# Side-chain chemistry at the interface between a minibinder and a MIP18 family-like domain

A site built mostly from loops poses an awkward chemical problem, because nonpolar side chains lie among charged groups, hydroxyls and exposed backbone. A binder must cover the former without depriving the latter of hydrogen-bonding partners. The target here, a MIP18 family-like domain-containing protein, presented such a site to a helical minibinder of 93 residues.

Target sequence: MVTVDEVTRELEKVVDPEIGLPITEMHLVDEIDIKEDGILFIRYHLTAPFCPPIFAEDIGMNIRQLTSKLDGVKKVTVILHGHALANEINQRVNPDYTPPPSP

Starting binder sequence: SLGRFERRVNAVLERIKAAARGDKNAETAYNVLRALGRQKIRKAKAAGGLDKKVLEDFAKDLAKASYLMDYAPQLRGLFEELQRVVEREAAAQ

Structure prediction before any mutation:
Amino acid sequence: MVTVDEVTRELEKVVDPEIGLPITEMHLVDEIDIKEDGILFIRYHLTAPFCPPIFAEDIGMNIRQLTSKLDGVKKVTVILHGHALANEINQRVNPDYTPPPSP
Amino acid sequence: SLGRFERRVNAVLERIKAAARGDKNAETAYNVLRALGRQKIRKAKAAGGLDKKVLEDFAKDLAKASYLMDYAPQLRGLFEELQRVVEREAAAQ
Repeated sequence: MVTVDEVTRELEKVVDPEIGLPITEMHLVDEIDIKEDGILFIRYHLTAPFCPPIFAEDIGMNIRQLTSKLDGVKKVTVILHGHALANEINQRVNPDYTPPPSP
Repeated sequence: SLGRFERRVNAVLERIKAAARGDKNAETAYNVLRALGRQKIRKAKAAGGLDKKVLEDFAKDLAKASYLMDYAPQLRGLFEELQRVVEREAAAQ
């Protein structure tokens, strides 16, 4: 079964392109939730709500790709929050993402 | 010395941490600034002491991070104090 330490080690490879440091050292990873069936949820934020969407998408894609390779992981959902375009980015990063309903 | 510089940087960072409490944008800014400080101090320790290049890179990276103050304006004075600590040390090397 995959562990938080194994997931964190992969996340240390993901670098914020504006600051140039691992997102883990910058405390941008808010939640790592590992379900018994190998389903993984990772929540992250960025340094600002209007960071360029291509950087936000690249970070999310890197998180998903790296963690999906771990033994015992069947599916990874990567949730950006606090960004102006979070729903669009999450749809691009996660093939089966269903955004929350509009108010 | 490296130890004295590290203590001065950490002292300002602790004041930033205290000023950021309860504001998510300011806490993010603190975490970024702390991470930059830790990276540069690690580089200096690995190199056997302070050098001008590492300190100039630190100052440059702080300047790149200045946009964080747009989202945490209560930190501007302390952020500028951190910049002065780094810039003065760079000039002294």

All structures and effects described here came from computational prediction, and none was measured. Each variant carried substitutions in the best binder so far, termed the template.

In the starting design, binder helix 2 lay against target I19, L21, E25, H27, H45 and T47. Helix 3 met target I19 and the loop from T47 to P49.

## The target's T47 loop and H27

Mutant Y67V had greatly diminished predicted binding. In the template, this helix 3 tyrosine rested against target I19 and T47 and hydrogen-bonded to the latter. With valine, no reliable complex was obtained, plausibly because a short, branched side chain offers neither the reach nor the hydroxyl of tyrosine.

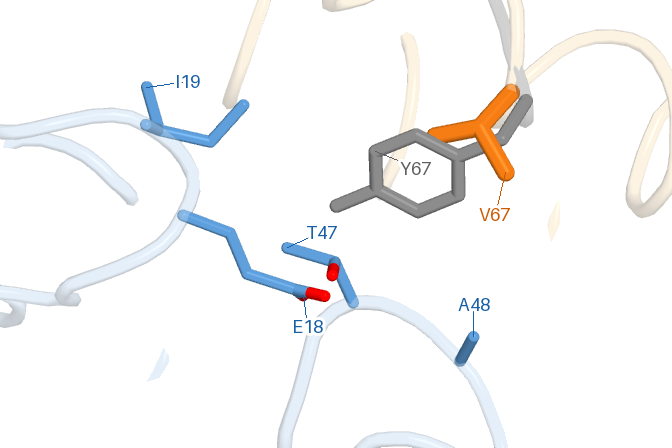
Y67V laid onto the template's pose near target E18, I19, T47 and A48, with the old side chain in gray, the new in orange and target residues in blue. Dashes in these pictures mark polar contacts in a single prediction; the discussion ignores those that don't recur across predictions.

Carrying Y67L and L68F, the binder was predicted to engage the target far less readily. Both original residues had touched target T47, and the variant could not be placed with confidence. A ring at the neighbouring position evidently did not make up for the tyrosine, although the two effects were not separated.

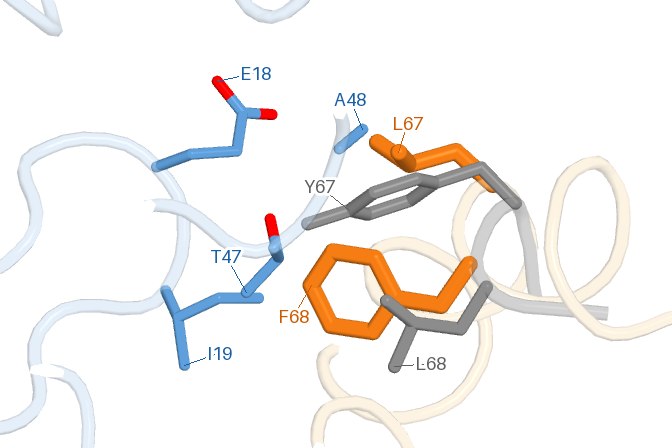
Y67L and L68F beside target E18, I19, T47 and A48.

The R34I variant lost predicted affinity. The arginine, on helix 2, had hydrogen-bonded to target H27, whereas isoleucine made no lasting contact. The lost bond may have mattered in this template, or a branched, nonpolar residue may have been ill suited to this polar edge.

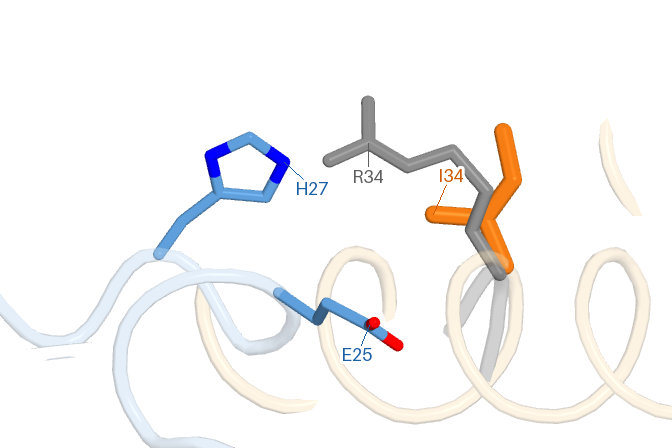
R34I with target E25 and H27.

Introducing Y67R into the binder sharply decreased its computed affinity. Arginine kept a hydrogen bond to target T47 and added a salt bridge with target E18, but gave up the packing against I19 and T47. Polar contacts alone therefore seemed unable to replace the aromatic ring.

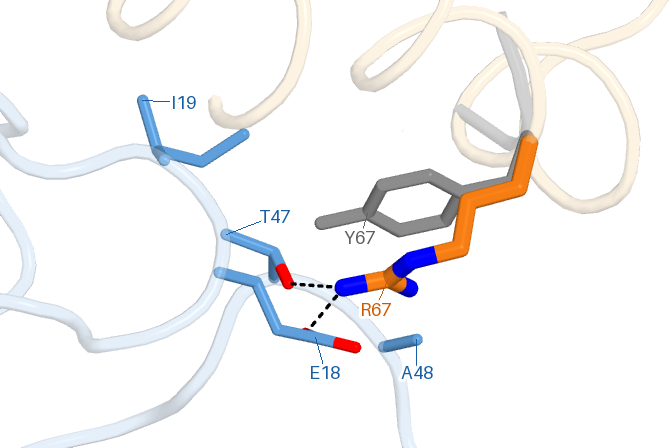
Y67R among target E18, I19, T47 and A48.

Variant N31Q, modelled against the target, showed a loss in affinity. The helix 2 asparagine had leaned on target H27, and glutamine preserved this contact while adding a hydrogen bond to the same residue. The contacts did not explain the loss, a reminder that an extra hydrogen bond need not improve a design.

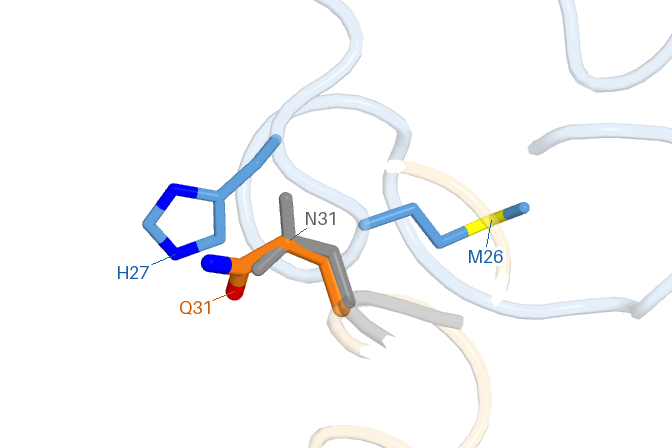
N31Q next to target M26 and H27.

Our model estimated that T28A with Y67K severely diminished binding. Binder T28 had hydrogen-bonded to target H45 and, like binder Y67, touched target T47. No dependable binding arrangement emerged. Alanine lacks the hydroxyl and lysine the flat ring, so either substitution could have contributed.

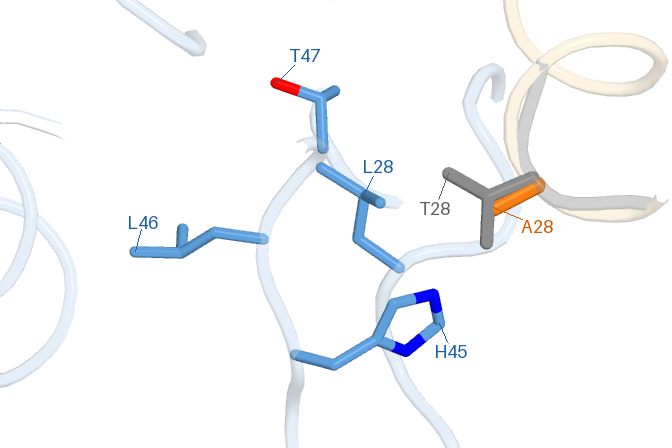
T28A superimposed on the template's pose, with target L28, H45, L46 and T47.

## The rim and positions away from the target

Mutant Q39K showed diminished binding in the prediction. Glutamine and lysine both lay against target L21 from helix 2, so the contacts gave no clear cause. One possibility is that a full charge was less welcome than a neutral amide beside this nonpolar residue.

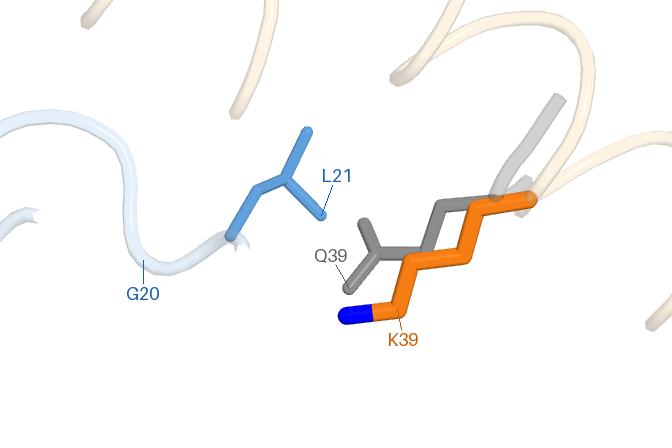
Q39K alongside target G20 and L21.

With N10D and K53A, the binder was expected to bind about as before. Neither position, on helices 1 and 3 respectively, had a persistent target contact before or after, which probably explains why the changes in charge were tolerated. The pair was not carried forward.

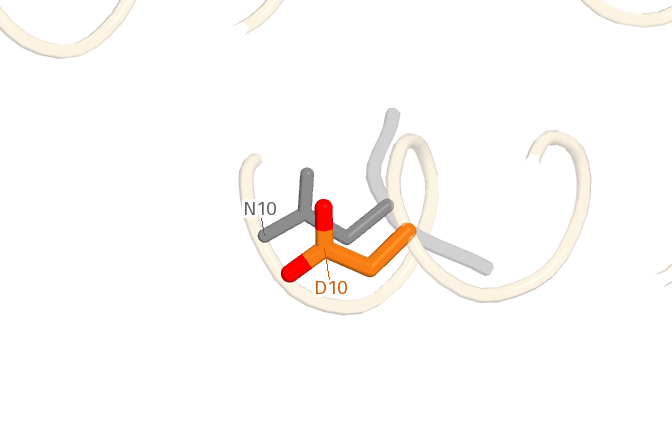
N10D, with no target residue near enough to be drawn.

## The H45–F50 loop and the I19–L21 patch of the target

The T28N and F58Y variant lost much of its predicted affinity. Asparagine preserved the hydrogen bond to target H45 but not the packing against target T47, and binder Y67 also lost its packing there. This suggested a role for the threonine methyl group. However, binder position 58 on helix 3, which had no stable target contact in either form, could have acted through the fold.

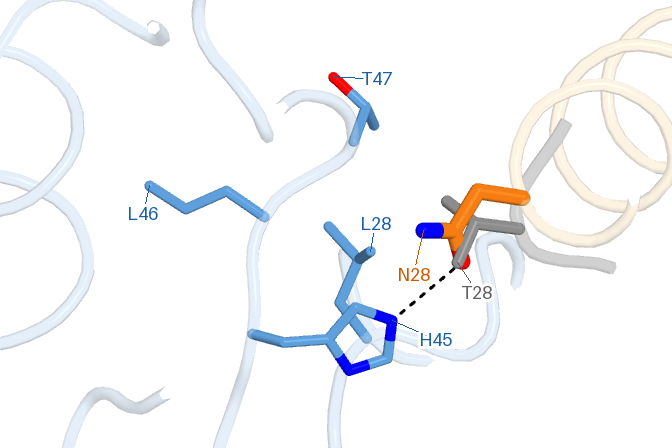
T28N facing target L28, H45, L46 and T47.

Introducing R34S and L68Y greatly decreased modelled affinity. The arginine had bonded to target H27 and the leucine had rested on target T47, but the variant yielded no trustworthy complex. Tyrosine may have been too bulky beside the loop, though this pair alone could not assign the cause.

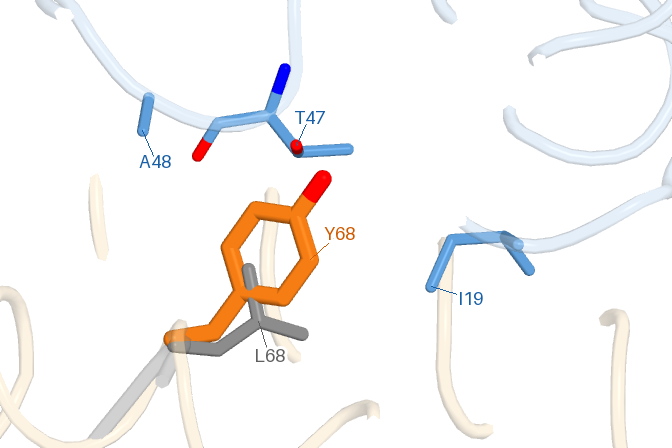
L68Y laid onto the template's pose near target I19, T47 and A48.

Variant L36K, assessed against the target, gave a large loss in computed affinity. The helix 2 leucine had covered target I19 and L21, and with lysine the binder's placement became uncertain. Burying a charge against aliphatic side chains is costly, which is a likely explanation.

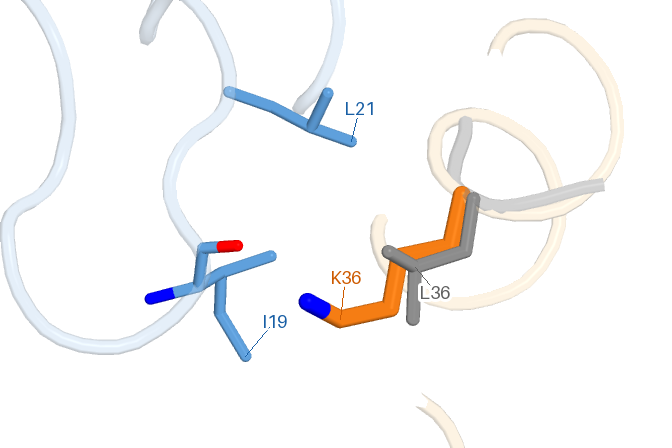
L36K overlaid on the template's pose, with target I19 and L21.

Our model estimated that Y71L strongly diminished binding. The helix 3 tyrosine had lain on target A48 and P49, whereas leucine touched A48 and F50 and no longer met the proline. Aromatic faces associate favourably with proline rings, and the loss of that pairing may account for the result.

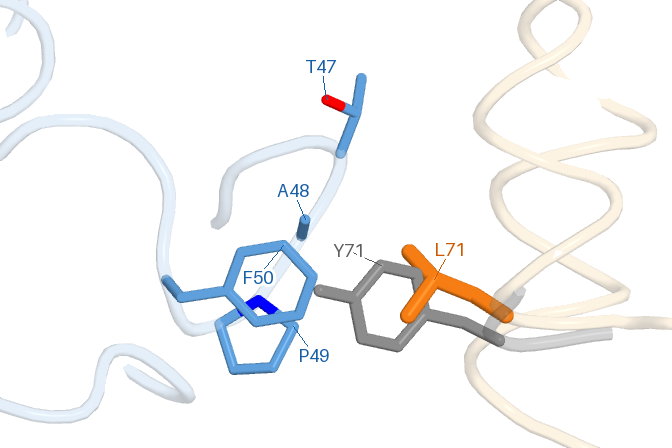
Y71L against target T47, A48, P49 and F50.

In the mutant combining L36Y and Q39S, predicted binding was diminished. Tyrosine still covered target I19 and L21 and added a hydrogen bond to the I19 backbone, while binder N31 and V32 gained contact with target M26. Serine, however, only grazed target L21, where glutamine had packed. That thinner contact, or the cost of accommodating tyrosine, may have outweighed the gains.

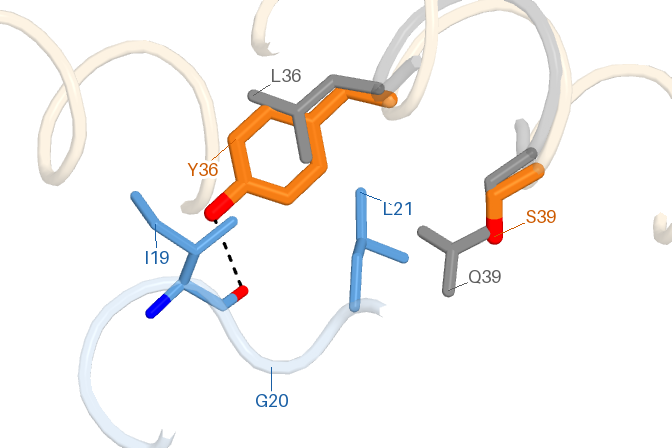
L36Y and Q39S beside target I19, G20 and L21.

## Helix 3 against the target loops

Bearing Y67L alone, the binder was predicted to bind far less readily. No credible complex replaced the one in which tyrosine had engaged target I19 and T47. This substitution was thus damaging even without L68F, and it suggested, as valine had, that hydrophobicity was insufficient here.

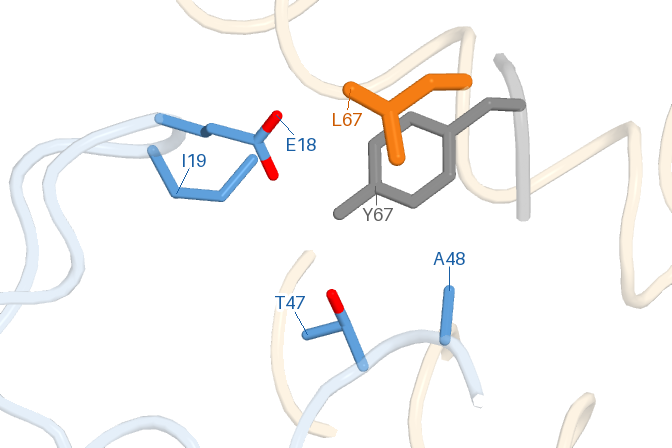
Y67L with target E18, I19, T47 and A48.

The L68I and Y71F variant gained predicted affinity and became the template. Isoleucine maintained the contact with target T47. Phenylalanine kept target A48 and P49 while also reaching F50, and binder V32 gained contact with target M26. A wholly nonpolar ring may better match this stretch of loop, but neither substitution was tested alone, so the gain belonged to the pair.

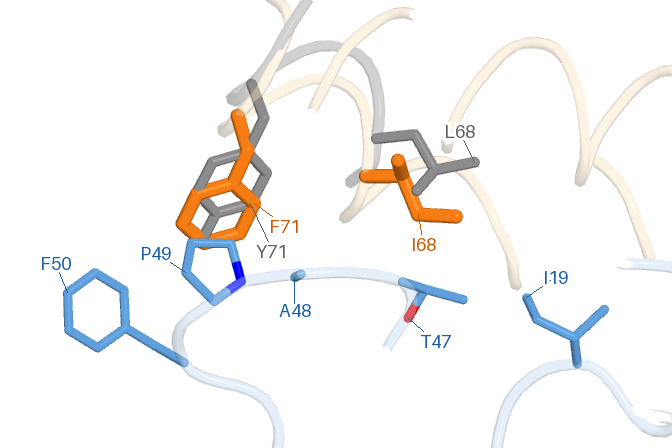
L68I and Y71F near target I19, T47, A48, P49 and F50.

Introducing Y67F into this template sharply decreased its expected affinity. Here the tyrosine had hydrogen-bonded to target E18 and T47 and packed against both, as well as I19. Phenylalanine stayed against E18 and I19 but lost the hydrogen bonds and its contact with T47. Since only the hydroxyl was removed, comparison with Y67R implied that the position needed ring and polar tip together.

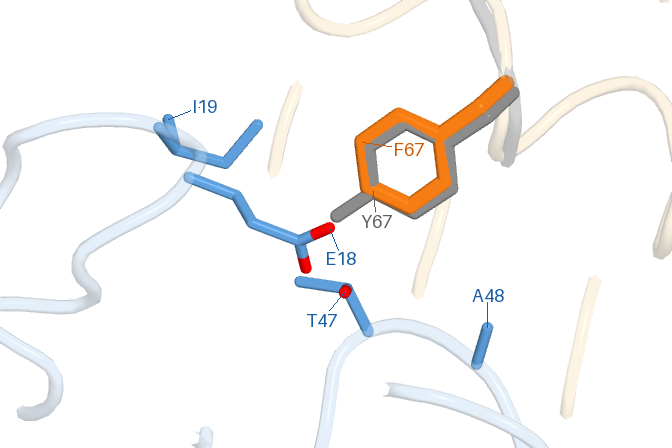
Y67F among target E18, I19, T47 and A48.

## The flanks at target H27 and P49

Variant R34S, modelled against the target, showed a gain in affinity and was adopted as the template. The arginine had by now only brushed target H27, and serine made no sustained contact. Elsewhere, binder R38 gained a hydrogen bond to the backbone of target E25, binder V32 met target T47, and binder Y67 met target A48. The benefit therefore seemed indirect, perhaps because a small polar residue let the helices settle differently. It also cast suspicion on L68Y in the earlier pairing, although the templates differed.

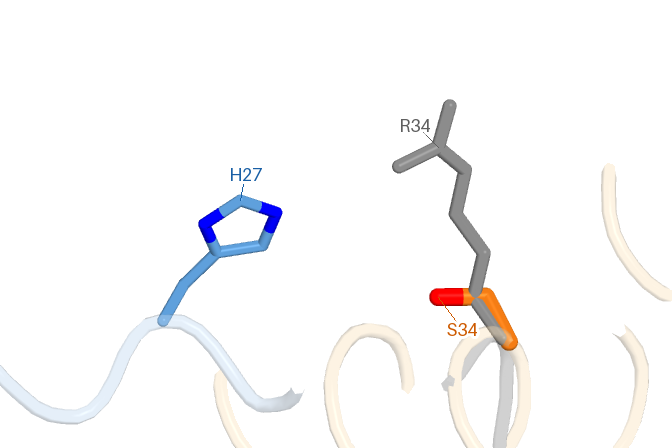
R34S next to target H27.

Our model estimated that I68L with F71L greatly diminished binding. Isoleucine had touched target T47 and phenylalanine had spanned target A48, P49 and F50, whereas the variant had no well-defined placement. Because I68L merely restored the starting residue, loss of the ring was the likelier cause, in agreement with Y71L.

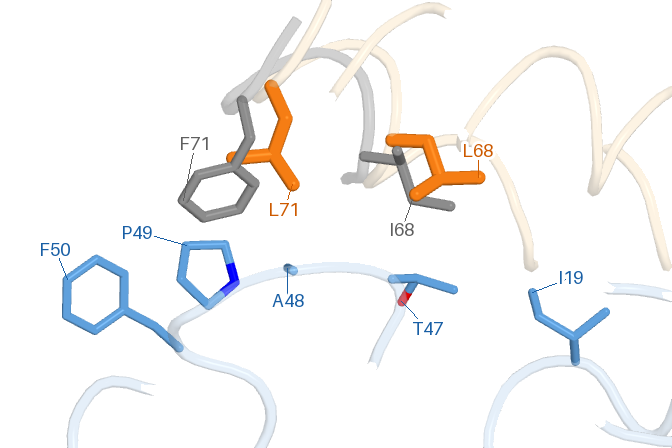
I68L and F71L with target I19, T47, A48, P49 and F50.

## The interface as a whole

The best design carried L68I, Y71F and R34S. It was predicted to bind better than the starting design, and its interface was modelled with confidence.

Final binder sequence: SLGRFERRVNAVLERIKAAARGDKNAETAYNVLSALGRQKIRKAKAAGGLDKKVLEDFAKDLAKASYIMDFAPQLRGLFEELQRVVEREAAAQ

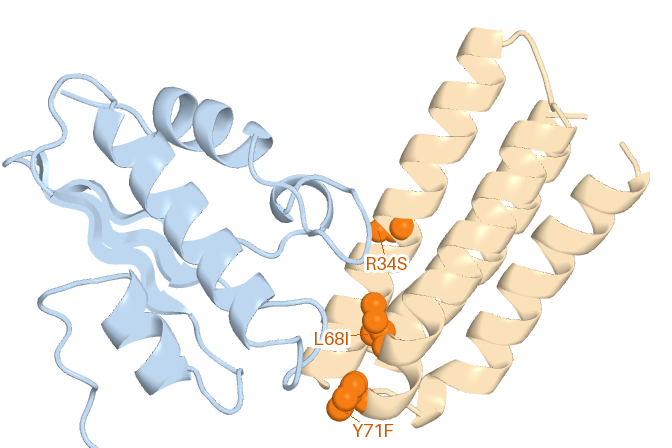
The whole final complex, with the target in pale blue, the binder in pale orange and side chains that differ from the start as orange spheres.

On binder helix 3, the predictions favoured tyrosine at position 67, with its ring against target I19 and hydrogen bonds to target E18 and T47. They also favoured an aromatic residue at 71 over target A48 to F50, best as phenylalanine paired with isoleucine at 68. On helix 2, they preferred leucine at 36 against target I19 and L21, asparagine at 31, glutamine at 39 and, once helix 3 had changed, serine at 34. Threonine at 28 bridged target H45 and T47, though it was only ever replaced in pairs. Binder V32, A35 and R38 completed the interface but were never varied.

The predictions disfavoured every tested replacement of binder Y67, leucine at 71, lysine facing the target's I19–L21 patch, isoleucine at 34 and, less certainly, aromatic bulk at 68. Overall, they favoured preserving close nonpolar packing together with well-placed hydrogen bonds, and did not reward new polar contacts gained at the expense of that packing.